A methionine, set among histidines and leucines on a helix near the C terminus, marked the site on this DUF2057 family protein from Shewanella. Strands and a loop lay beside that helix. The binder was an 88-residue minibinder, and all replacements were made in its chain. Nothing was measured experimentally; structures and binding outcomes alike were computational predictions.

Target sequence: MNTLLKTALITGLFATLNANATTLAFPDTIKVTGVNGEHNGHSQMVDLQQGQQLIEIQYHDIFAANADDSGAWVKSDPLYLLVKFADEGDYQLELPQIYSEDDAYDFLEQPMLTLRNAQGQGEQVTLMTHHQLMAQLLFAKQ

Starting binder sequence: SIFEEFIAVITFYLYRISGGDDDPEAAIILGVLFRRGVRRMSDDELDSMLEFLLEQLIENSGNSKAVKILLEFIKIILDEYRRRRRSR

Computed backbone of the complex, before any changes:
Amino acid sequence: MNTLLKTALITGLFATLNANATTLAFPDTIKVTGVNGEHNGHSQMVDLQQGQQLIEIQYHDIFAANADDSGAWVKSDPLYLLVKFADEGDYQLELPQIYSEDDAYDFLEQPMLTLRNAQGQGEQVTLMTHHQLMAQLLFAKQ
Amino acid sequence: SIFEEFIAVITFYLYRISGGDDDPEAAIILGVLFRRGVRRMSDDELDSMLEFLLEQLIENSGNSKAVKILLEFIKIILDEYRRRRRSR
């Protein structure tokens, strides 16, 4: 109950309007640009179908060394989250701690995140580049 | 090049469909990647990709699953042409 309410307060109305069994909430530094080929608006929470889901995202954040610095943006190329949900429920995507521009670039070299279910159990997932996903299409087992 | 990568992947996927091994989840992934990929193709590459897709449409015209995916890819190319016209 409280987790669903907090999620709805952070990410807007989608969790409360959704009749689907599965939702995924994203941190503010992750811009969701597409879900299964459909352009996504400005939602930080997406409704997901059962089966394989492909979510297109962009990491973006701004880092400033001091108050007089206008800051430096770190924006990734498109990255892809390929997930299959075993259980219905509300999931959250959590980033590691990223405090600096250098931390952001380190993260983007191997973008490992935690996918957390409604019971608080976390699973490591890795975002893929365009080329990694292409390779998966060519070499993935059927 | 991204153009050559898509030639290879689309050819492989059409081969799988012809063998009865359609994979709707792979088709979704390919469609997403293709939509992003056409943004990176030159005008000449986009023209060549359209020619390739039309040839594949003719060769696979008896397979409704192949026709469906090829028409979606052709639509993506046409949408990209329209986008380029608007940004000029």

## Design 1: positions 13 and 40

The predicted affinity conferred by Y to M at position 13 and R to D at position 40 exceeded that of the starting binder. The start could not be placed reliably on the target, whereas this variant could. Neither M13 in binder helix 1 nor D40 in helix 2 touched the target steadily, so their contacts did not explain the gain. This became the working design.

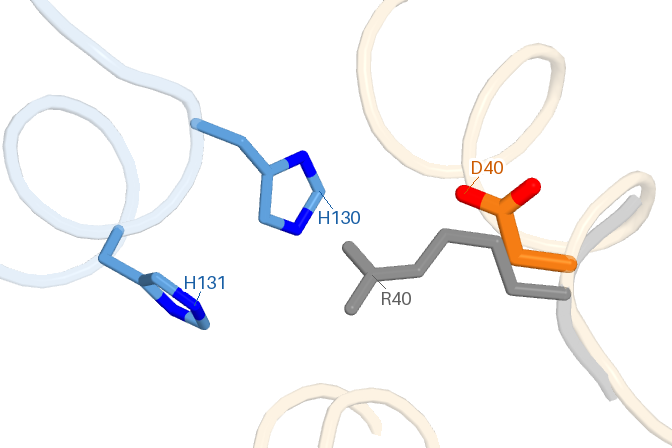
R to D at position 40, with the old side chain gray, the new one orange and target H130 and H131 blue. The close-ups each come from a single predicted structure, whose polar contacts are dashed; a bond that most other predictions lack is treated as absent in the text.

## Design 2: positions 5, 6 and 35

Replacing E with A at position 5, F with W at position 6 and R with K at position 35 made the binder far inferior in predicted binding. In the working design, E5 hydrogen-bonded to target H131, F6 lay against target H130 and M134, and R35 grazed target G37. The variant had no dependable placement. A lost hydrogen bond or an oversized ring could have contributed.

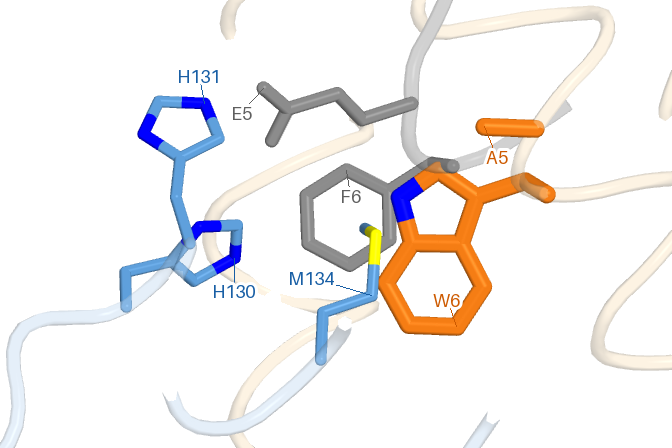
F to W at position 6 and E to A at position 5, beside target H130, H131 and M134.

## Design 3: positions 5, 9 and 32

Applied together, E to N at position 5, V to K at position 9 and V to I at position 32 were predicted to be highly detrimental. Binder V9 had rested among target M134, L137 and L138, and binder V32 against target N36, G37 and L54. No convincing complex remained. Burying a lysine charge in that nonpolar patch was a plausible cause, though the glutamate bonded to target H131 was also gone.

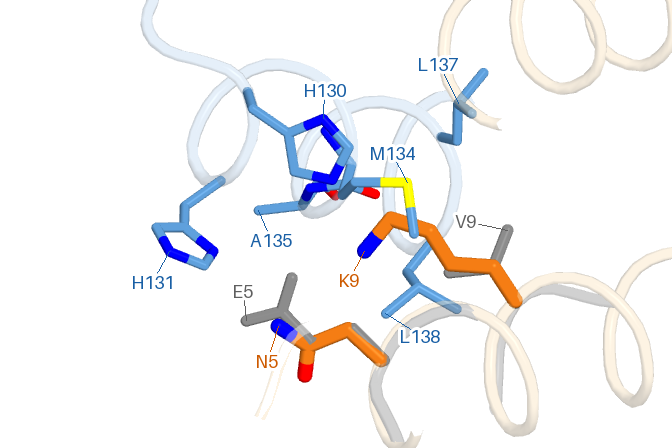
V to K at position 9 and E to N at position 5, overlaid on the earlier pose near target H131, M134, L137 and L138.

## Design 4: positions 5, 9 and 32

E to K at position 5, with V to A at positions 9 and 32, made the binder bind worse in the prediction and left its placement uncertain. Lysine could not accept a hydrogen bond from target H131 as glutamate could, and the alanines offered less packing surface. This design could not separate those effects.

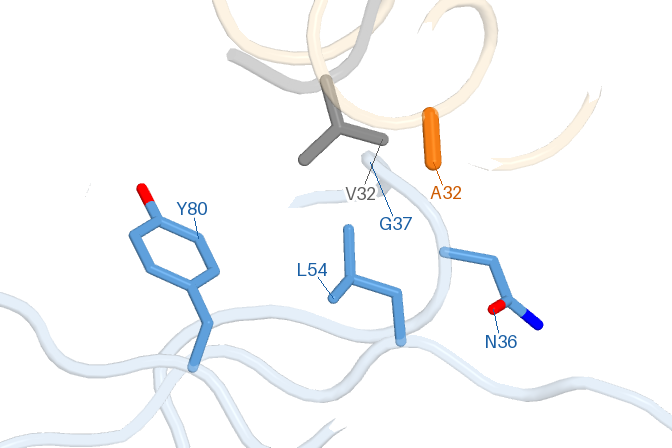
V to A at position 32, with target N36, G37, L54 and Y80.

## Design 5: position 32

The computed outcome for V to A at position 32 alone was a gain over the working design. Alanine kept contact with target N36 and L54 but left target G37. Binder E5 gained a hydrogen bond to target H130, and binder R35 one to the backbone of target N36. Binder L33 traded target Y80, H130 and M134 for L54.

The smaller side chain may have let helix 2 settle more comfortably beside the target loop. The result also pointed to positions 5 and 9 as the likely source of the loss in design 4. A32 was carried forward.

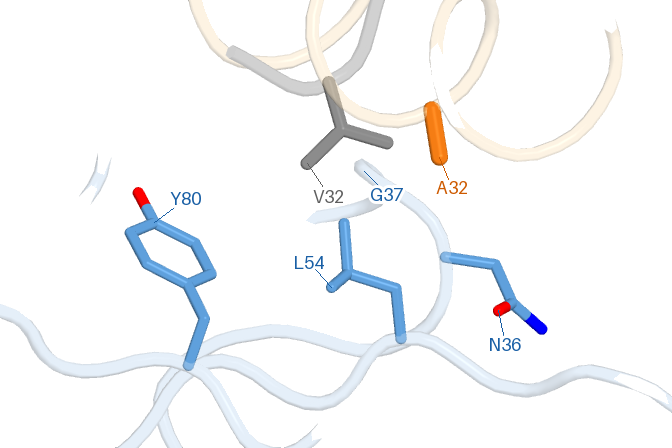
V to A at position 32, beside target N36, G37, L54 and Y80.

## Design 6: positions 2, 6 and 30

The modelled affinity conferred by I to R at position 2, F to M at position 6 and L to I at position 30 trailed that of the working design. Binder R2 and I30 kept their predecessors' partners, target H130 and L137. Binder M6 retained target M134 but lost H130, perhaps because a flexible chain covered less than the flat ring had. Elsewhere, binder V9 left target L137, while binder L33 regained target Y80 and M134.

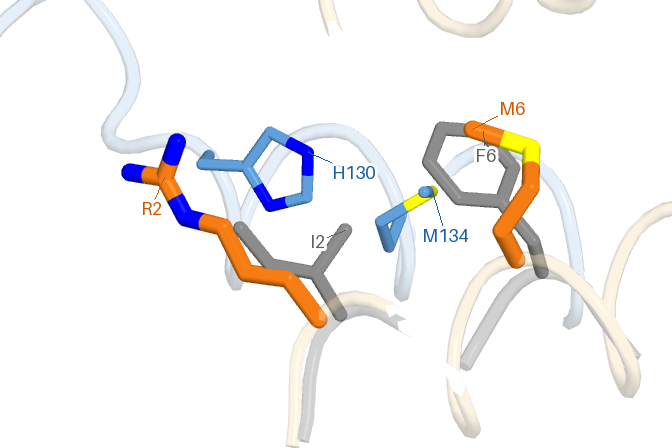
F to M at position 6 and I to R at position 2, with target H130 and M134.

## Design 7: positions 5, 25 and 29

In predicted binding, E to Q at position 5, E to D at position 25 and I to Y at position 29 made the binder far inferior. Binder E25 had formed a salt bridge with target K84, and binder I29 had fitted against target L82 and L137. No reliable binding mode emerged. Aspartate may have been too short, tyrosine too bulky, or neutral glutamine a poorer partner for the target histidines.

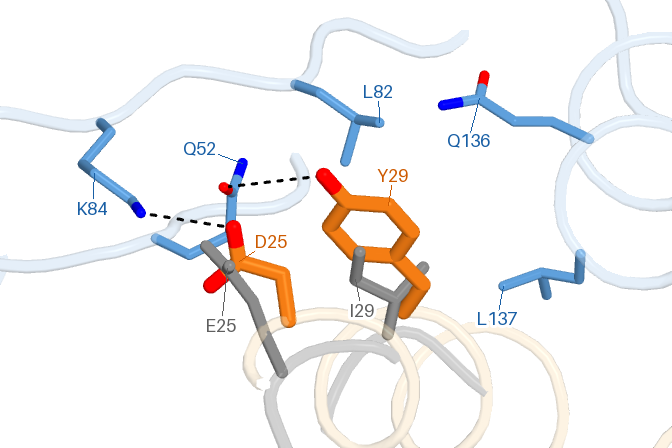
I to Y at position 29 and E to D at position 25, with target Q52, L82, K84 and L137.

## Design 8: positions 6 and 35

F to N at position 6 and R to K at position 35 were together predicted to be detrimental. The small, polar asparagine only brushed target H130 and M134, which the ring had covered. Binder K35 kept neither the arginine's hydrogen bond to the target N36 backbone nor its salt bridge with target E38. New contacts from binder L30 and L33 to target M134 apparently did not compensate.

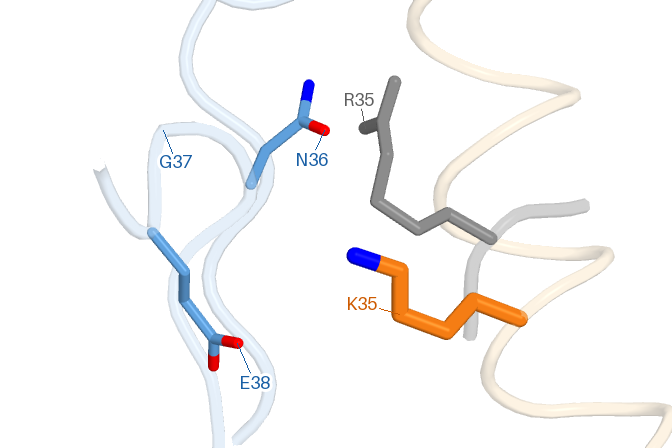
R to K at position 35, beside target N36, G37 and E38.

## Design 9: positions 25, 26 and 33

With E to R at position 25, A to E at position 26 and L to R at position 33, the binder was expected to bind far worse. It could no longer be positioned with confidence. Binder L33 had lain against target L54 and L133, a poor setting for a charge, and binder A26 had skimmed target L137. Position 25 also now carried the same charge as its former partner, target K84. Both charge burial and repulsion were plausible penalties.

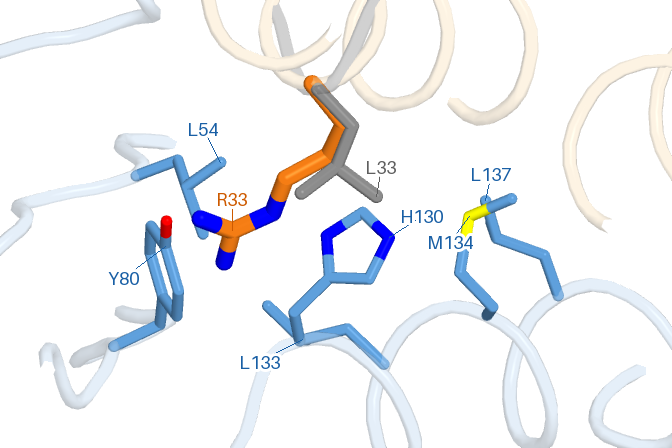
L to R at position 33, overlaid on the earlier pose among target L54, Y80, L133 and M134.

## Design 10: positions 16, 26 and 37

The predicted outcome for R to K at position 16, A to R at position 26 and G to L at position 37 was a wash. Binder L37 reached target H130, but K16 lost the arginine's contact with target K141, and R26 only grazed target L137. Among other shifts, binder R35 lost its salt bridge with target E38. Gains and losses may have cancelled, and design 5 remained the working design.

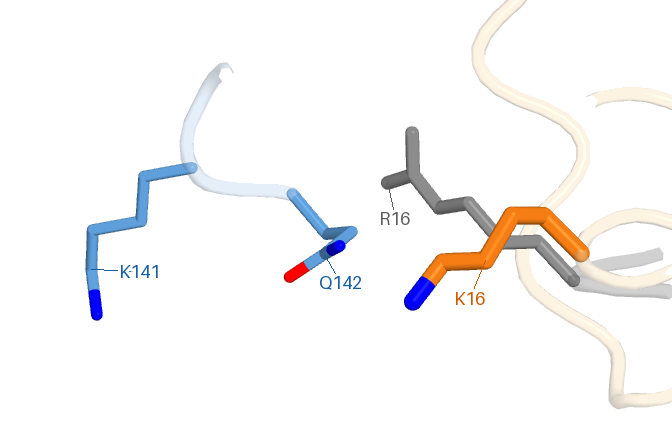
R to K at position 16, near target K141 and Q142.

## Design 11: positions 32 and 35

The computed affinity conferred by A to T at position 32 and R to Y at position 35 fell below that of the working design. Binder T32 hydrogen-bonded to the backbone of target G37 and touched target L54 and Y80. Binder Y35 lay against target H39, giving up the arginine's polar links to N36 and E38. Farther away, binder E5 lost its bond to target H130, suggesting that the new contacts came at the price of a shifted fit.

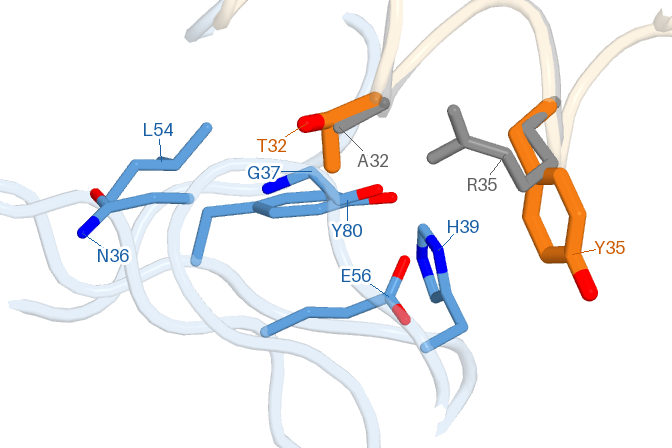
A to T at position 32 and R to Y at position 35, with the old binder overlaid on the new pose near target G37, H39, L54 and Y80.

## Design 12: position 29

I to V at position 29 left predicted binding on par with the working design. Valine touched target L82 and L137 just as isoleucine had, so the extra carbon appeared dispensable. The replacement was not adopted.

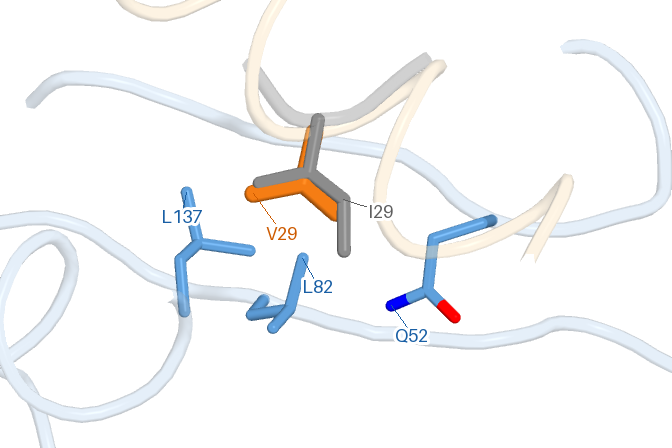
I to V at position 29, with target Q52, L82 and L137.

## Design 13: positions 5, 33 and 39

E to K at position 5, L to W at position 33 and R to L at position 39 were predicted to be severely detrimental. No trustworthy complex resulted. Binder R39 had scarcely met target H39, so the other replacements were likelier causes. Lysine removed the carboxylate bonded to target H130 and H131, and tryptophan may have overfilled the space beside target L54 and L133.

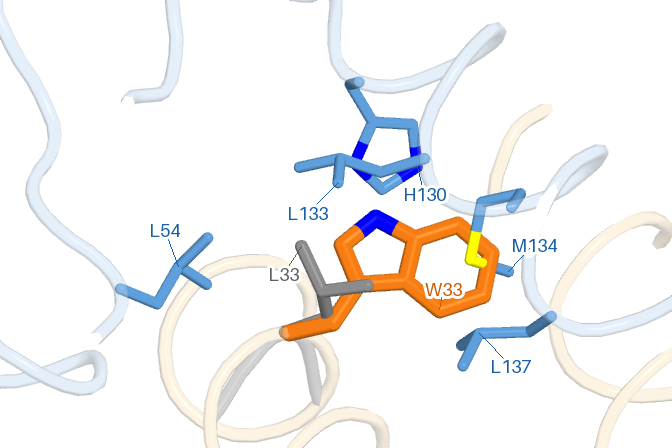
L to W at position 33, overlaid on the earlier pose among target L54, H130, L133 and M134.

## Design 14: position 16

With R to K at position 16 alone, the binder was modelled to bind about as well as before. Contact with target K141 disappeared, suggesting that this meeting of two positive side chains had contributed little. The working design was unchanged.

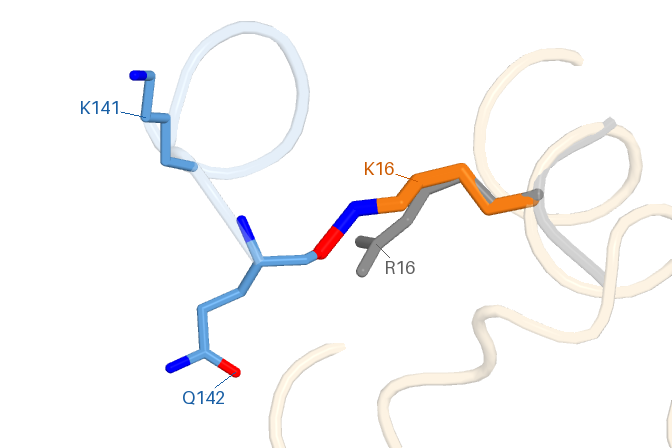
R to K at position 16, beside target K141 and Q142.

## Design 15: positions 16, 25 and 35

The computed outcome for R to Q at position 16, E to K at position 25 and R to K at position 35 was a large loss. Binder Q16 gave up target K141, a contact that had seemed expendable. Binder K35 lost the bond to target N36 but kept the salt bridge with target E38. Suspicion therefore fell mainly on binder K25, which replaced an attraction to target K84 with a like charge, although it was not tested alone.

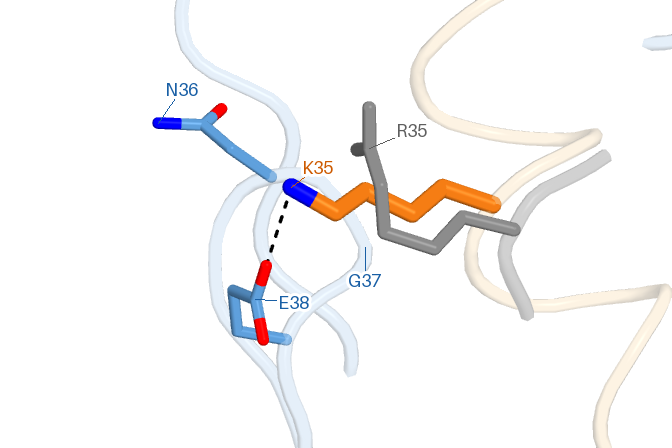
R to K at position 35, with target N36, G37 and E38.

## Design 16: positions 5, 6 and 25

The predicted affinity conferred by E to R at position 5, F to L at position 6 and E to K at position 25 fell far behind that of the working design. The binder had no well-defined position on the target. The glutamates that had engaged target H130, H131 and K84 had given way to positive residues, and the ring against target M134 was gone. The hold of both binder helices was probably weakened.

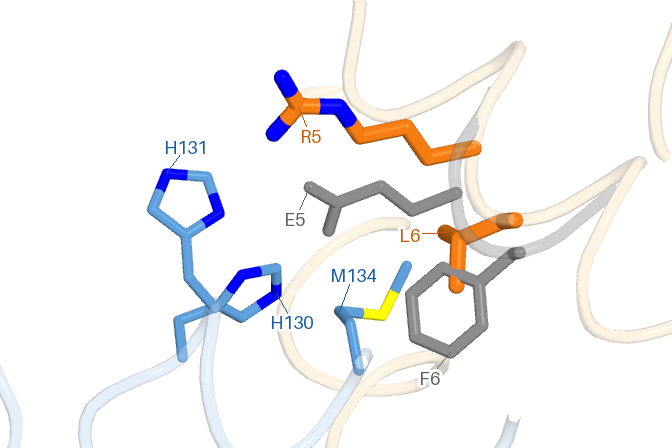
E to R at position 5 and F to L at position 6, with target H130, H131 and M134.

## Design 17: positions 26, 35 and 37

A to R at position 26, R to M at position 35 and G to L at position 37 made the binder superior in predicted binding. Binder R26 now rested on target L137, plausibly through its hydrocarbon stem, and binder L37 met target H130. Binder M35 kept target G37 but surrendered the polar links to the loop. Binder L33 exchanged target L54 for Y80 and M134.

R26 and L37 had brought no net gain in design 10, so M35 may have helped them fit, though it was never tried alone. All three entered the working design.

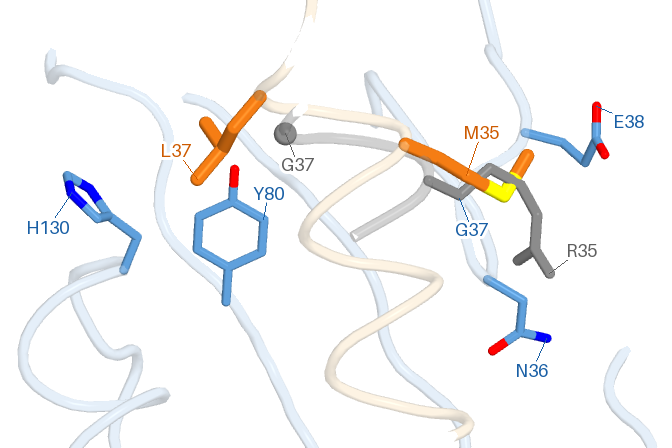
R to M at position 35 and G to L at position 37, with target N36, G37, E38, Y80 and H130.

## Design 18: positions 12, 16 and 29

F to I at position 12, R to K at position 16 and I to V at position 29 were together predicted to be beneficial. Binder I12 kept target L138 and added F139. Binder K16 preserved the hydrogen bond that R16 by then made to the target L138 backbone, and also leaned against that residue. Binder V29 traded target Q52 for L133 while retaining L54, L82 and L137.

K16 and V29 had each been neutral alone, making I12 a tempting explanation, but the surrounding sequence had since changed. All three were kept.

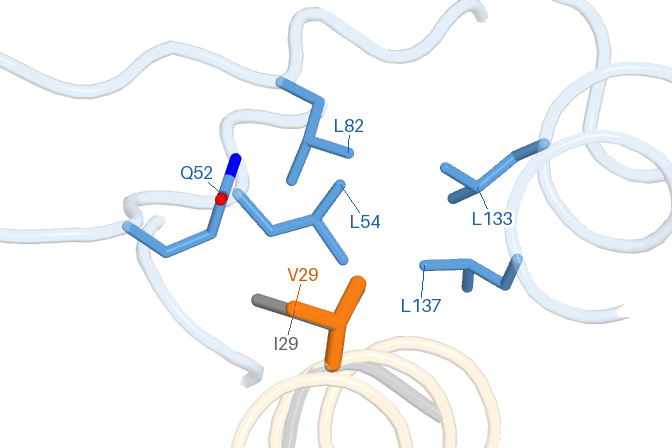
I to V at position 29, among target Q52, L54, L82, L133 and L137.

## What the target favored

Design 18 was the best overall, with a confidently modelled interface and far better predicted binding than the start.

Final binder sequence: SIFEEFIAVITIMLYKISGGDDDPERAIVLGALFMRLVRDMSDDELDSMLEFLLEQLIENSGNSKAVKILLEFIKIILDEYRRRRRSR

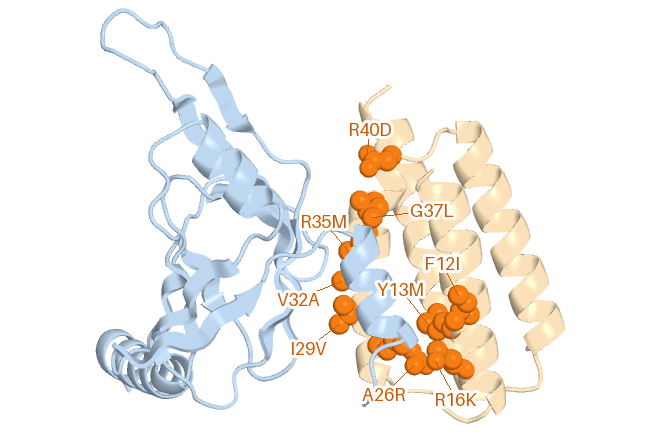
The final complex, with the target pale blue, the binder pale orange and side chains that differ from the start as orange spheres.

The predictions favored two binder helices presenting a fitted nonpolar surface with polar anchors. On helix 1, E5 hydrogen-bonded to target H130 and H131, while aromatic F6 and branched V9 and I12 covered target M134, L138 and F139. On helix 2, E25 paired with target K84. Valine or isoleucine suited position 29 among the target leucines, a small alanine suited position 32, and leucine suited position 33 against target Y80, H130, L133 and M134.

Around this core, binder I2 and L37 met target H130, binder R26 and L30 met target L137, and binder M35 met target G37. Binder R36 formed a salt bridge with target E56 and bonded to the target T33 backbone, but was never varied.

The predictions argued against removing or reversing the charges at binder positions 5 and 25, placing charges at 9 or 33, putting large rings at 29 or 33, and replacing F6. Each of these cautions came from designs with several replacements, so the contribution of any one remained an inference.